# Editing a nanobody against a Secretin/TonB short N-terminal domain

The surface covered by this nanobody consisted of a helix and a neighboring strand on a Secretin/TonB short N-terminal domain-containing protein from Halomonadaceae. The helix presented mostly polar and acidic side chains, while the strand and the residues just after it mixed hydrophobic groups with charged ones.

Target sequence: MTAHTRPCAILLIAALMTGGCSATTSHAPAAPQGACDRVADYAIPAQRFDETAQQLAHATGCFIRTDLSRTGAIPVQPVTGTMSLRQALERALQGTGLSITDHRPDTLTVY

Starting nanobody sequence: QVQLQESGGGLVQPGGSLRLSCAASGFTFSSYWMSWVRQAPGEGREWVSDISVSGSLTFYADSVKGRFTIARDNVKNTLYLLMDSLKSDDTAVYYCARLDGGIGPSPEGYDHWGQGTQVTVSS

This is the structural model for those sequences.
Amino acid sequence: MTAHTRPCAILLIAALMTGGCSATTSHAPAAPQGACDRVADYAIPAQRFDETAQQLAHATGCFIRTDLSRTGAIPVQPVTGTMSLRQALERALQGTGLSITDHRPDTLTVY
Amino acid sequence: QVQLQESGGGLVQPGGSLRLSCAASGFTFSSYWMSWVRQAPGEGREWVSDISVSGSLTFYADSVKGRFTIARDNVKNTLYLLMDSLKSDDTAVYYCARLDGGIGPSPEGYDHWGQGTQVTVSS
């Protein structure tokens, strides 16, 4: 009963090659980036955290791990502009008491 | 004990319609986002739709947008998926799932699943 990531960005990962150092030798970057670092255009009003998290996660494929029973109703800041999901989430959480407690390329944890 | 039980699947012709139901019990239904997720034969699970706790906001995968409608009745503790203009690509087992562990593409976001109901679209 495990479903995996939505297929919208599916092929990218499978076709990825490991790179090495630098652009001159064309190999894996030193710090691989995932869905949570994808840049998107946002125009999200001030609203509940669960609503903002829904819009962020489905725009990029980043999973936002949290306890929705505790966090979902918390009001968050608006997010407007072009930025990574990680940056967008940080802005949304300003002043809320919630923070990003774990950072993975495809998953951010919020408590 | 949390229980989710889907019903309403069946065999339908292309262009036809079906209405799926998911009866929820053992928890405060109106406090949870709910989702429909489907799994075609030999494939992984594909998110179909989300609905907010009150039902005021709905979200759909591009593949079903404009054809499917998610709804909930927080008095009867029931989640619905109205499927119109069905295509052979919609053939799958459809699962009702409760969201609590997170939002996004990971199955870790769903803490409870129904047994599934089969939808088959065949000419």

Numbering is sequential along each chain and follows no antibody scheme. All structures were computed, and the effect of each edit was inferred from those predictions, with nothing measured. Each design was made from the best one so far, called the baseline. Edited residues always belong to the binder, and the partners they touched belong to the target.

## Design 1: G104K

G104, in the binder's third complementarity-determining region (CDR3), only grazed target A57, C62 and F63 before it became lysine. Benchmarked against the baseline, the variant ranked lower for predicted binding.

The lysine lay against target H58, while binder D50 lost its hydrogen bond to target Q54. Making room for a side chain probably disturbed the neighbors.

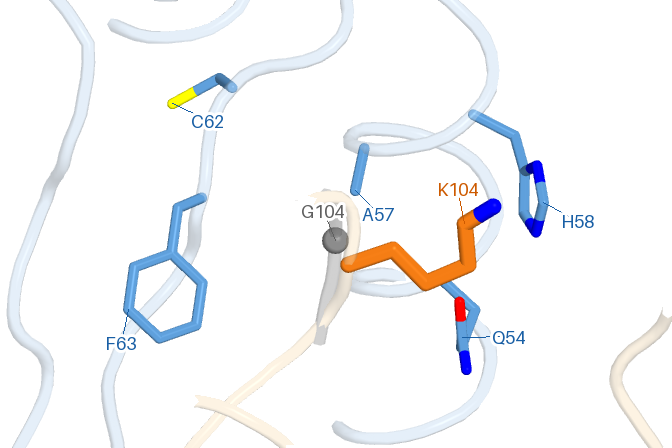
G104K beside target Q54, A57, H58, C62 and F63, with the old side chain in gray, the new one in orange and target residues in blue. Throughout, dashed lines are the polar contacts of just the one model drawn; the text counts only contacts that most of the models share.

## Design 2: E108L

E108 in CDR3, which touched target F63 and formed a salt bridge with R65, was changed to leucine. In silico, E108L was expected to leave affinity about the same, and the baseline stayed.

Leucine kept the F63 contact without the salt bridge, suggesting that the charge pair contributed little. Exposed salt bridges often do little because water competes for both partners.

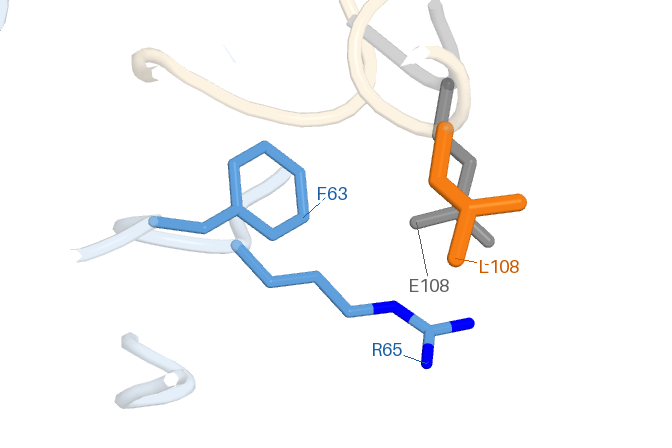
E108L with target F63 and R65.

## Design 3: S106F

S106 in CDR3 rested against target F63 and was replaced by phenylalanine. The predicted consequence was roughly preserved binding, and the edit was not kept.

The new ring also met F63, but binder P105 lost its contacts with target G61 and F63. One interaction may simply have been traded for another.

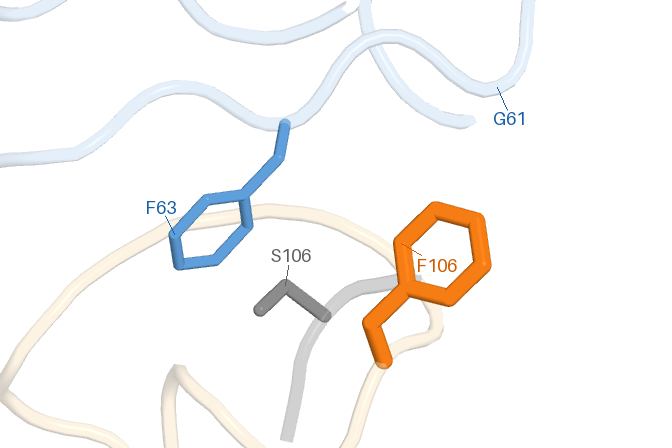
S106F with target G61 and F63.

## Design 4: G101T and G102F

Two CDR3 glycines changed together. G101 shared a backbone hydrogen bond with target T66, and G102 only skimmed target F63 through T66 and L68. The way I read the prediction, the pair was a gain for binding, and it became the baseline.

The pose shifted, with T101 retaining the backbone bond and F102 settling against target F63, R65 and T107. An aromatic ring suits such a patch, since it can lie against another ring or along an arginine. Replacing glycines may also have stiffened the loop, but neither edit was tested alone.

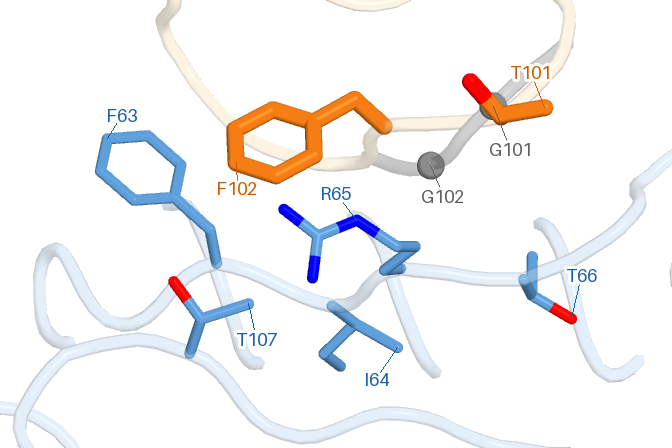
G101T and G102F with target F63, I64, R65, T66 and T107.

## Design 5: V53R and I103K

V53 in CDR2 hardly reached target R48 and D50. I103 in CDR3 nestled among target A53, Q54, I64 and L68, with a backbone hydrogen bond to I64. With both made basic, the variant ranked far below the baseline for predicted binding.

R53 formed a salt bridge with target D50 but approached the like charge of R48. K103 left the hydrophobic site for target F63, and binder L99 and D100 lost hold of target L68. The cost of burying a charge at 103 is a plausible cause, though R53 may have contributed.

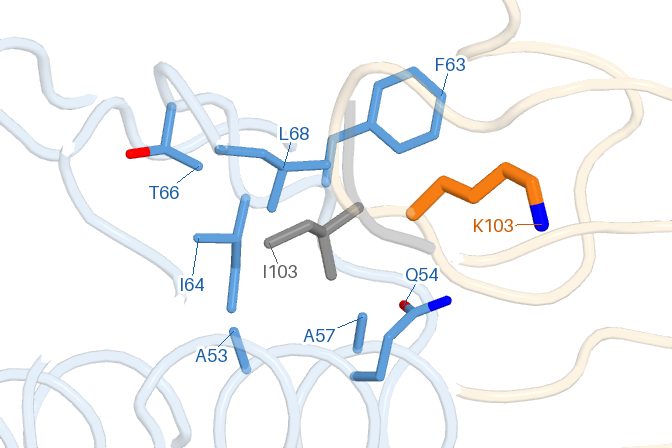
I103K with target A53, Q54, F63, I64 and L68.

## Design 6: I103L

The same isoleucine, lodged between the target's helix and strand, was changed to leucine alone. In silico, I103L was expected to raise affinity, and it joined G101T and G102F in the baseline.

Leucine kept the contacts with target A53, Q54, I64 and L68, preserved the backbone bond and also reached T66. It matches isoleucine in size but branches farther from the backbone, which apparently fitted this site better.

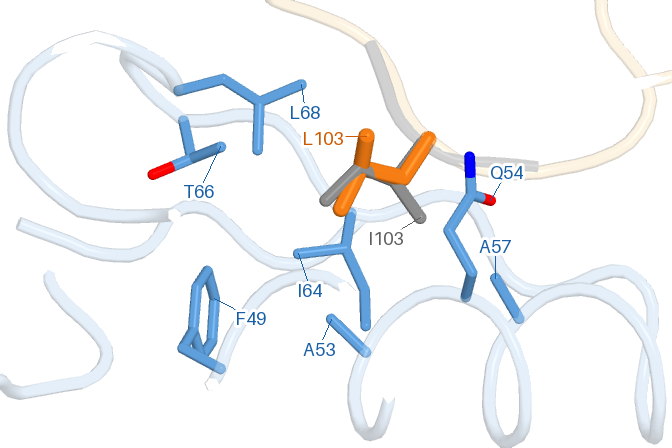
I103L with target F49, A53, Q54, A57, I64, T66 and L68.

## Design 7: G104D

In this baseline, the backbone of binder G104 was hydrogen-bonded to target Q54. The computed consequence of placing aspartate there was greatly weakened binding.

D104 formed a salt bridge with target R65, but the pose shifted and binder L99 and D100 parted from target L68. As with lysine, the likely problem was accommodating a side chain where glycine had been.

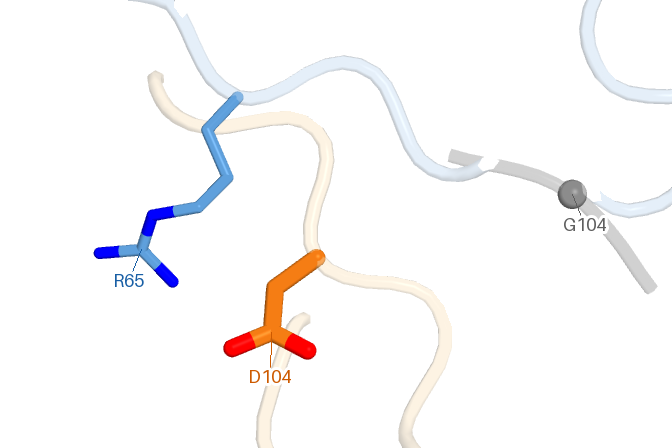
G104D with target R65, the old binder overlaid on the new pose.

## Design 8: L57H and P105S

L57 in CDR2 lay against E51 and Q55 on the target helix, and P105 in CDR3 against target H58 and F63. As I see it, changing them to histidine and serine was a predicted loss for binding.

H57 kept both partners and added a hydrogen bond to target Q47, whereas S105 scarcely reached H58 and F63. Losing proline's nonpolar, shape-restricting ring may explain the result, although the two edits were not separated.

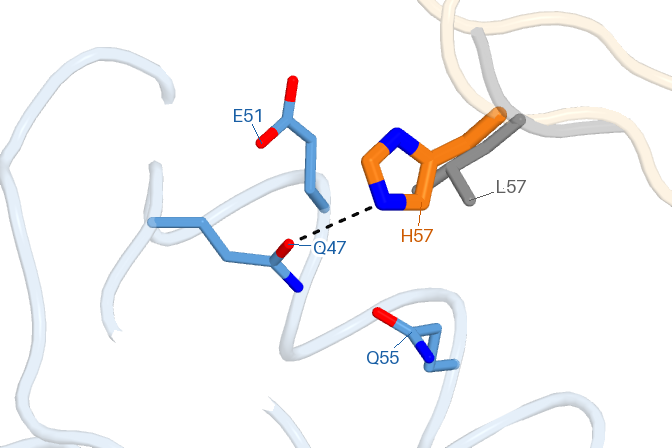
L57H with target Q47, E51 and Q55.

## Design 9: W33Y and L57I

W33 in CDR1 covered target D50, E51 and Q54 and hydrogen-bonded to that aspartate. It became tyrosine, while L57, against target E51 and Q55, became isoleucine. Compared with the baseline, the variant ranked far lower for modelled binding.

I57 retained its partners, but Y33 lost the hydrogen bond and the E51 contact. That points tentatively to tryptophan's broad ring and its NH donor as the missing features.

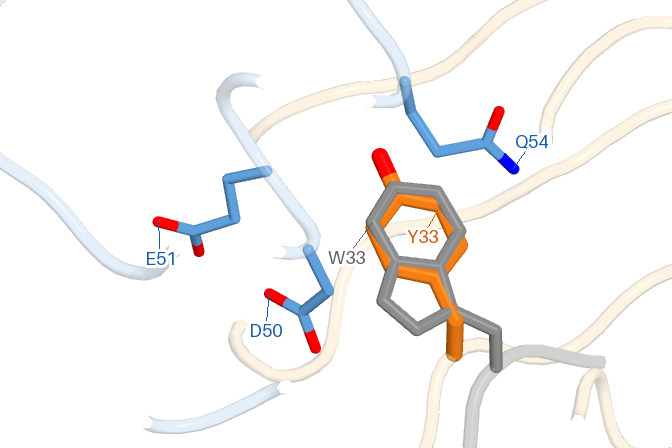
W33Y with target D50, E51 and Q54.

## Design 10: F59Y and L103W

F59 in CDR2 lay across target Q54, Q55 and H58, and L103 filled the site between helix and strand. In silico, enlarging them to tyrosine and tryptophan was expected to lower affinity sharply.

Y59 lost Q55, and W103 kept only Q54, giving up the backbone bond to target I64. Tryptophan was probably too bulky for the space leucine had occupied.

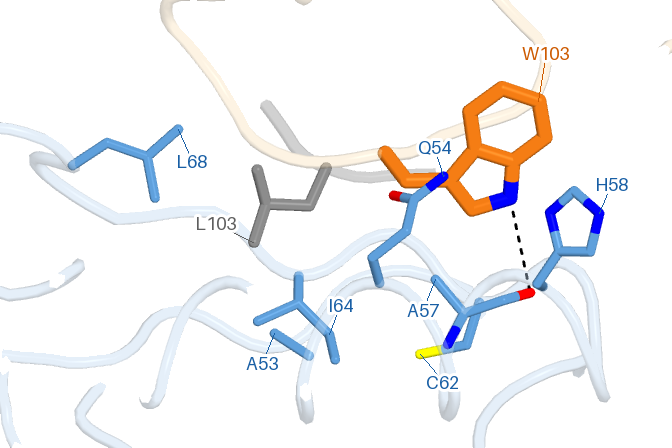
L103W with target A53, Q54, A57, I64 and L68.

## Design 11: L57D and G104I

Aspartate replaced L57, which touched target E51 and Q55, and isoleucine replaced G104, whose backbone bonded to target Q54. The predicted consequence was much weaker binding.

The binder could not be placed reliably, so no contacts explain this. Repulsion from target E51 and crowding at binder position 104 are both chemically plausible.

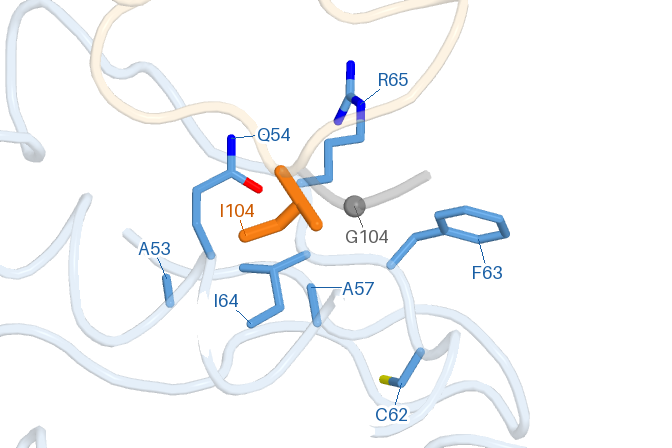
G104I with target Q54, A57, C62, F63 and I64, the variant overlaid on the earlier design's pose.

## Design 12: L57N and S106V

L57, against target E51 and Q55, became asparagine, and S106, against target F63, became valine. To my eye, the prediction showed a large loss for binding.

N57 exchanged its packing for a hydrogen bond to E51, while V106 stayed on F63. Binder F102 and L103 also lost target T107 and T66, respectively. A polar bond may have been a poor substitute for leucine's surface, or valine may have nudged CDR3.

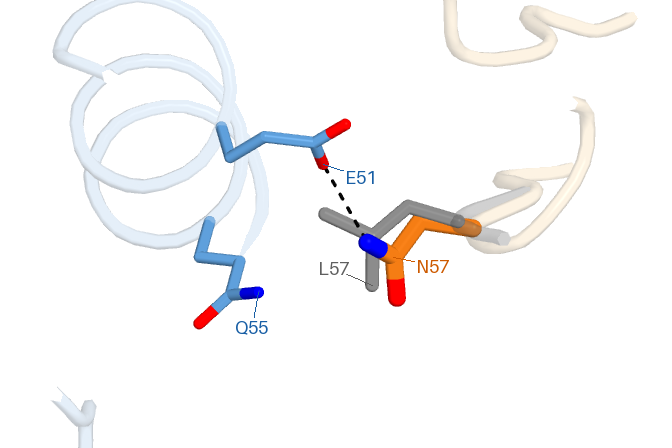
L57N with target E51 and Q55.

## Design 13: F59M and F102W

F59 touched target Q54, Q55 and H58, and F102 touched target F63, R65 and T107. With methionine and tryptophan in their places, the variant ranked far below the baseline for computed binding.

Both new residues kept the same partners, so their own contacts do not explain the drop. Binder L99 and D100 did separate from target L68, perhaps because the larger ring displaced the loop.

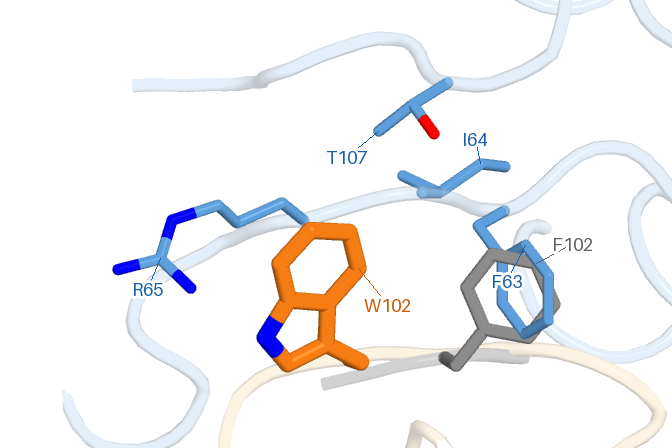
F102W with target F63, I64, R65 and T107, the old binder overlaid on the new pose.

## Design 14: P105F

P105, which sat against target H58 and F63, was changed to phenylalanine. In silico, the edit was expected to reduce affinity greatly.

The pose shifted, F105 merely brushed target G61, and binder L99 and D100 lost target L68. Proline's compact shape and constrained backbone probably helped seat CDR3, which would also fit the result with serine.

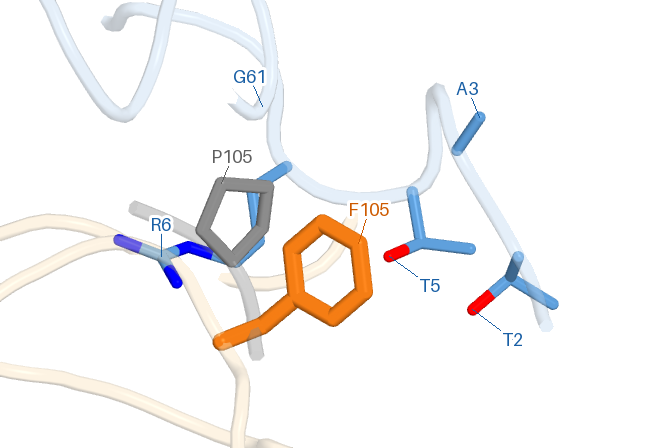
P105F with target T2, A3, T5, R6 and G61, the old binder overlaid on the new pose.

## Design 15: L99S and T101G

L99 in CDR3 leaned on target L68, while T101 touched target T66 and bonded to its backbone. The modelled consequence of serine at 99 and a return to glycine at 101 was severely weakened binding.

Both new residues made only glancing contact. Binder D100 now paired with the backbone of target T66 instead of L68, and F102 lost target F63. The loop seemed to have slipped along the target, possibly through lost packing and added flexibility.

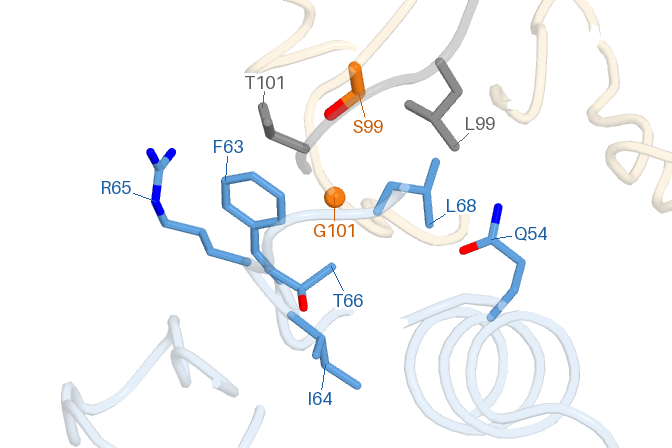
L99S and T101G with target F63, I64, R65, T66 and L68.

## Design 16: G104E and P105V

G104, bonded through its backbone to target Q54, became glutamate, and P105, against target H58 and F63, became valine. The way I see it, this was a large predicted loss for binding.

In the shifted pose, neither residue made close contact, T101 lost its backbone bond to target T66, and F102 left target F63 and R65. The glycine-proline pair likely shaped a bend that its neighbors relied on.

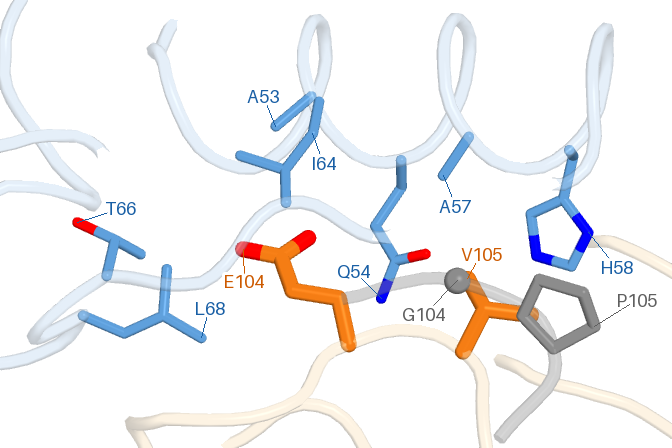
G104E and P105V with target Q54, A57, H58, I64 and T66.

## Design 17: L103S and P105L

Serine replaced L103, which touched target A53, Q54, I64, T66 and L68, and leucine replaced P105 beside target H58 and F63. Set against the baseline, the variant ranked far lower for predicted binding.

S103 touched F63 instead of its former partners, and L105 only grazed H58. Serine was probably too small and polar for the site, and removing proline may have compounded that.

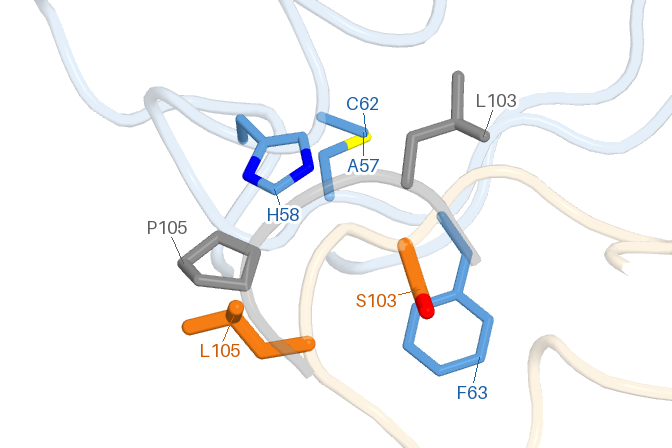
L103S and P105L with target A57, H58, C62 and F63, the old binder overlaid on the new pose.

## Design 18: F59L and L103F

F59, on target Q54, Q55 and H58, swapped residue types with L103, between the helix and strand. In silico, the swap was expected to lower affinity steeply.

L59 lost H58, while F103 only skimmed target Q54, A57, H58 and C62 and no longer bonded to I64. As with tryptophan, hydrophobicity at 103 seemed insufficient without a matching shape, though F59L may share responsibility.

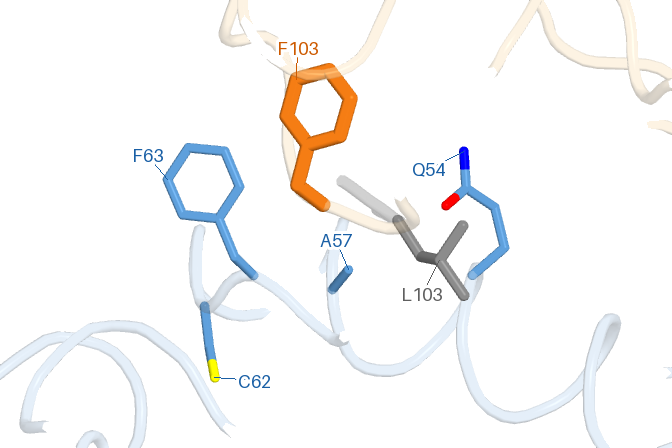
L103F with target Q54, A57, C62 and F63, the old binder overlaid on the new pose.

## Design 19: L57D and L103H

L57, beside target E51 and Q55, became aspartate, and L103, in its largely nonpolar site, became histidine. The predicted consequence was far weaker binding.

No dependable pose emerged, leaving only chemical inference: an acid near target E51 and a polar ring near I64 and L68 could each be unfavorable.

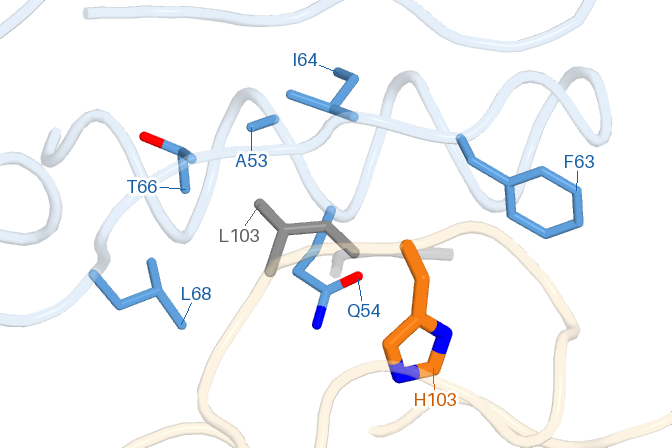
L103H with target A53, Q54, I64, T66 and L68, the variant overlaid on the earlier design's pose.

## The resulting nanobody

The best overall was design 6, carrying G101T, G102F and I103L. It ranked far above the starting nanobody for predicted binding, and its interface was modelled with confidence.

Final sequence: QVQLQESGGGLVQPGGSLRLSCAASGFTFSSYWMSWVRQAPGEGREWVSDISVSGSLTFYADSVKGRFTIARDNVKNTLYLLMDSLKSDDTAVYYCARLDTFLGPSPEGYDHWGQGTQVTVSS

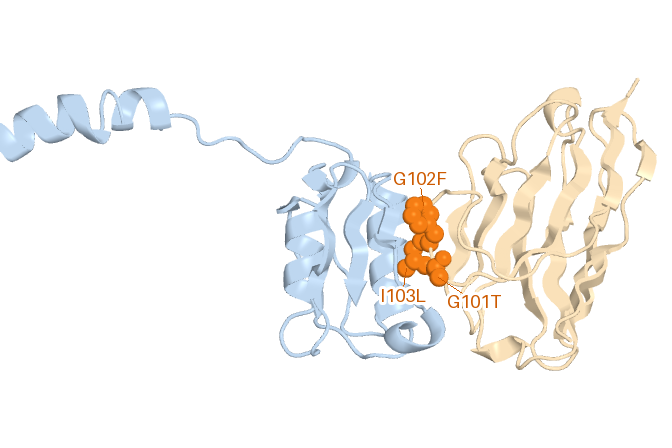
The whole final complex, with the target pale blue, the binder pale orange and the side chains from G101T, G102F and I103L as orange spheres.

## What this target wants from a binder

The predictions favored a CDR3 running along the target's backbone, with binder positions 100, 101 and 103 hydrogen-bonded to target L68, T66 and I64. Position 103 did best with a medium aliphatic side chain, leucine ahead of isoleucine. Threonine at 101 and phenylalanine at 102 were favored as a pair, with the ring on target F63, R65 and T107. Binder L99 covered target L68, and G104 and P105 appeared to maintain the loop's shape.

Along the target helix, the predictions favored keeping binder W33, L57 and F59, broad aromatic or aliphatic surfaces laid over polar side chains. That evidence was less direct, because these positions changed only in pairs of edits.

The predictions argued against adding a side chain at 104, replacing proline at 105, or placing charged, polar or aromatic residues at 103, although those last edits always had a companion. S106F and E108L were tolerated without benefit. New salt bridges and hydrogen bonds did not rescue designs in which CDR3 lost its seating.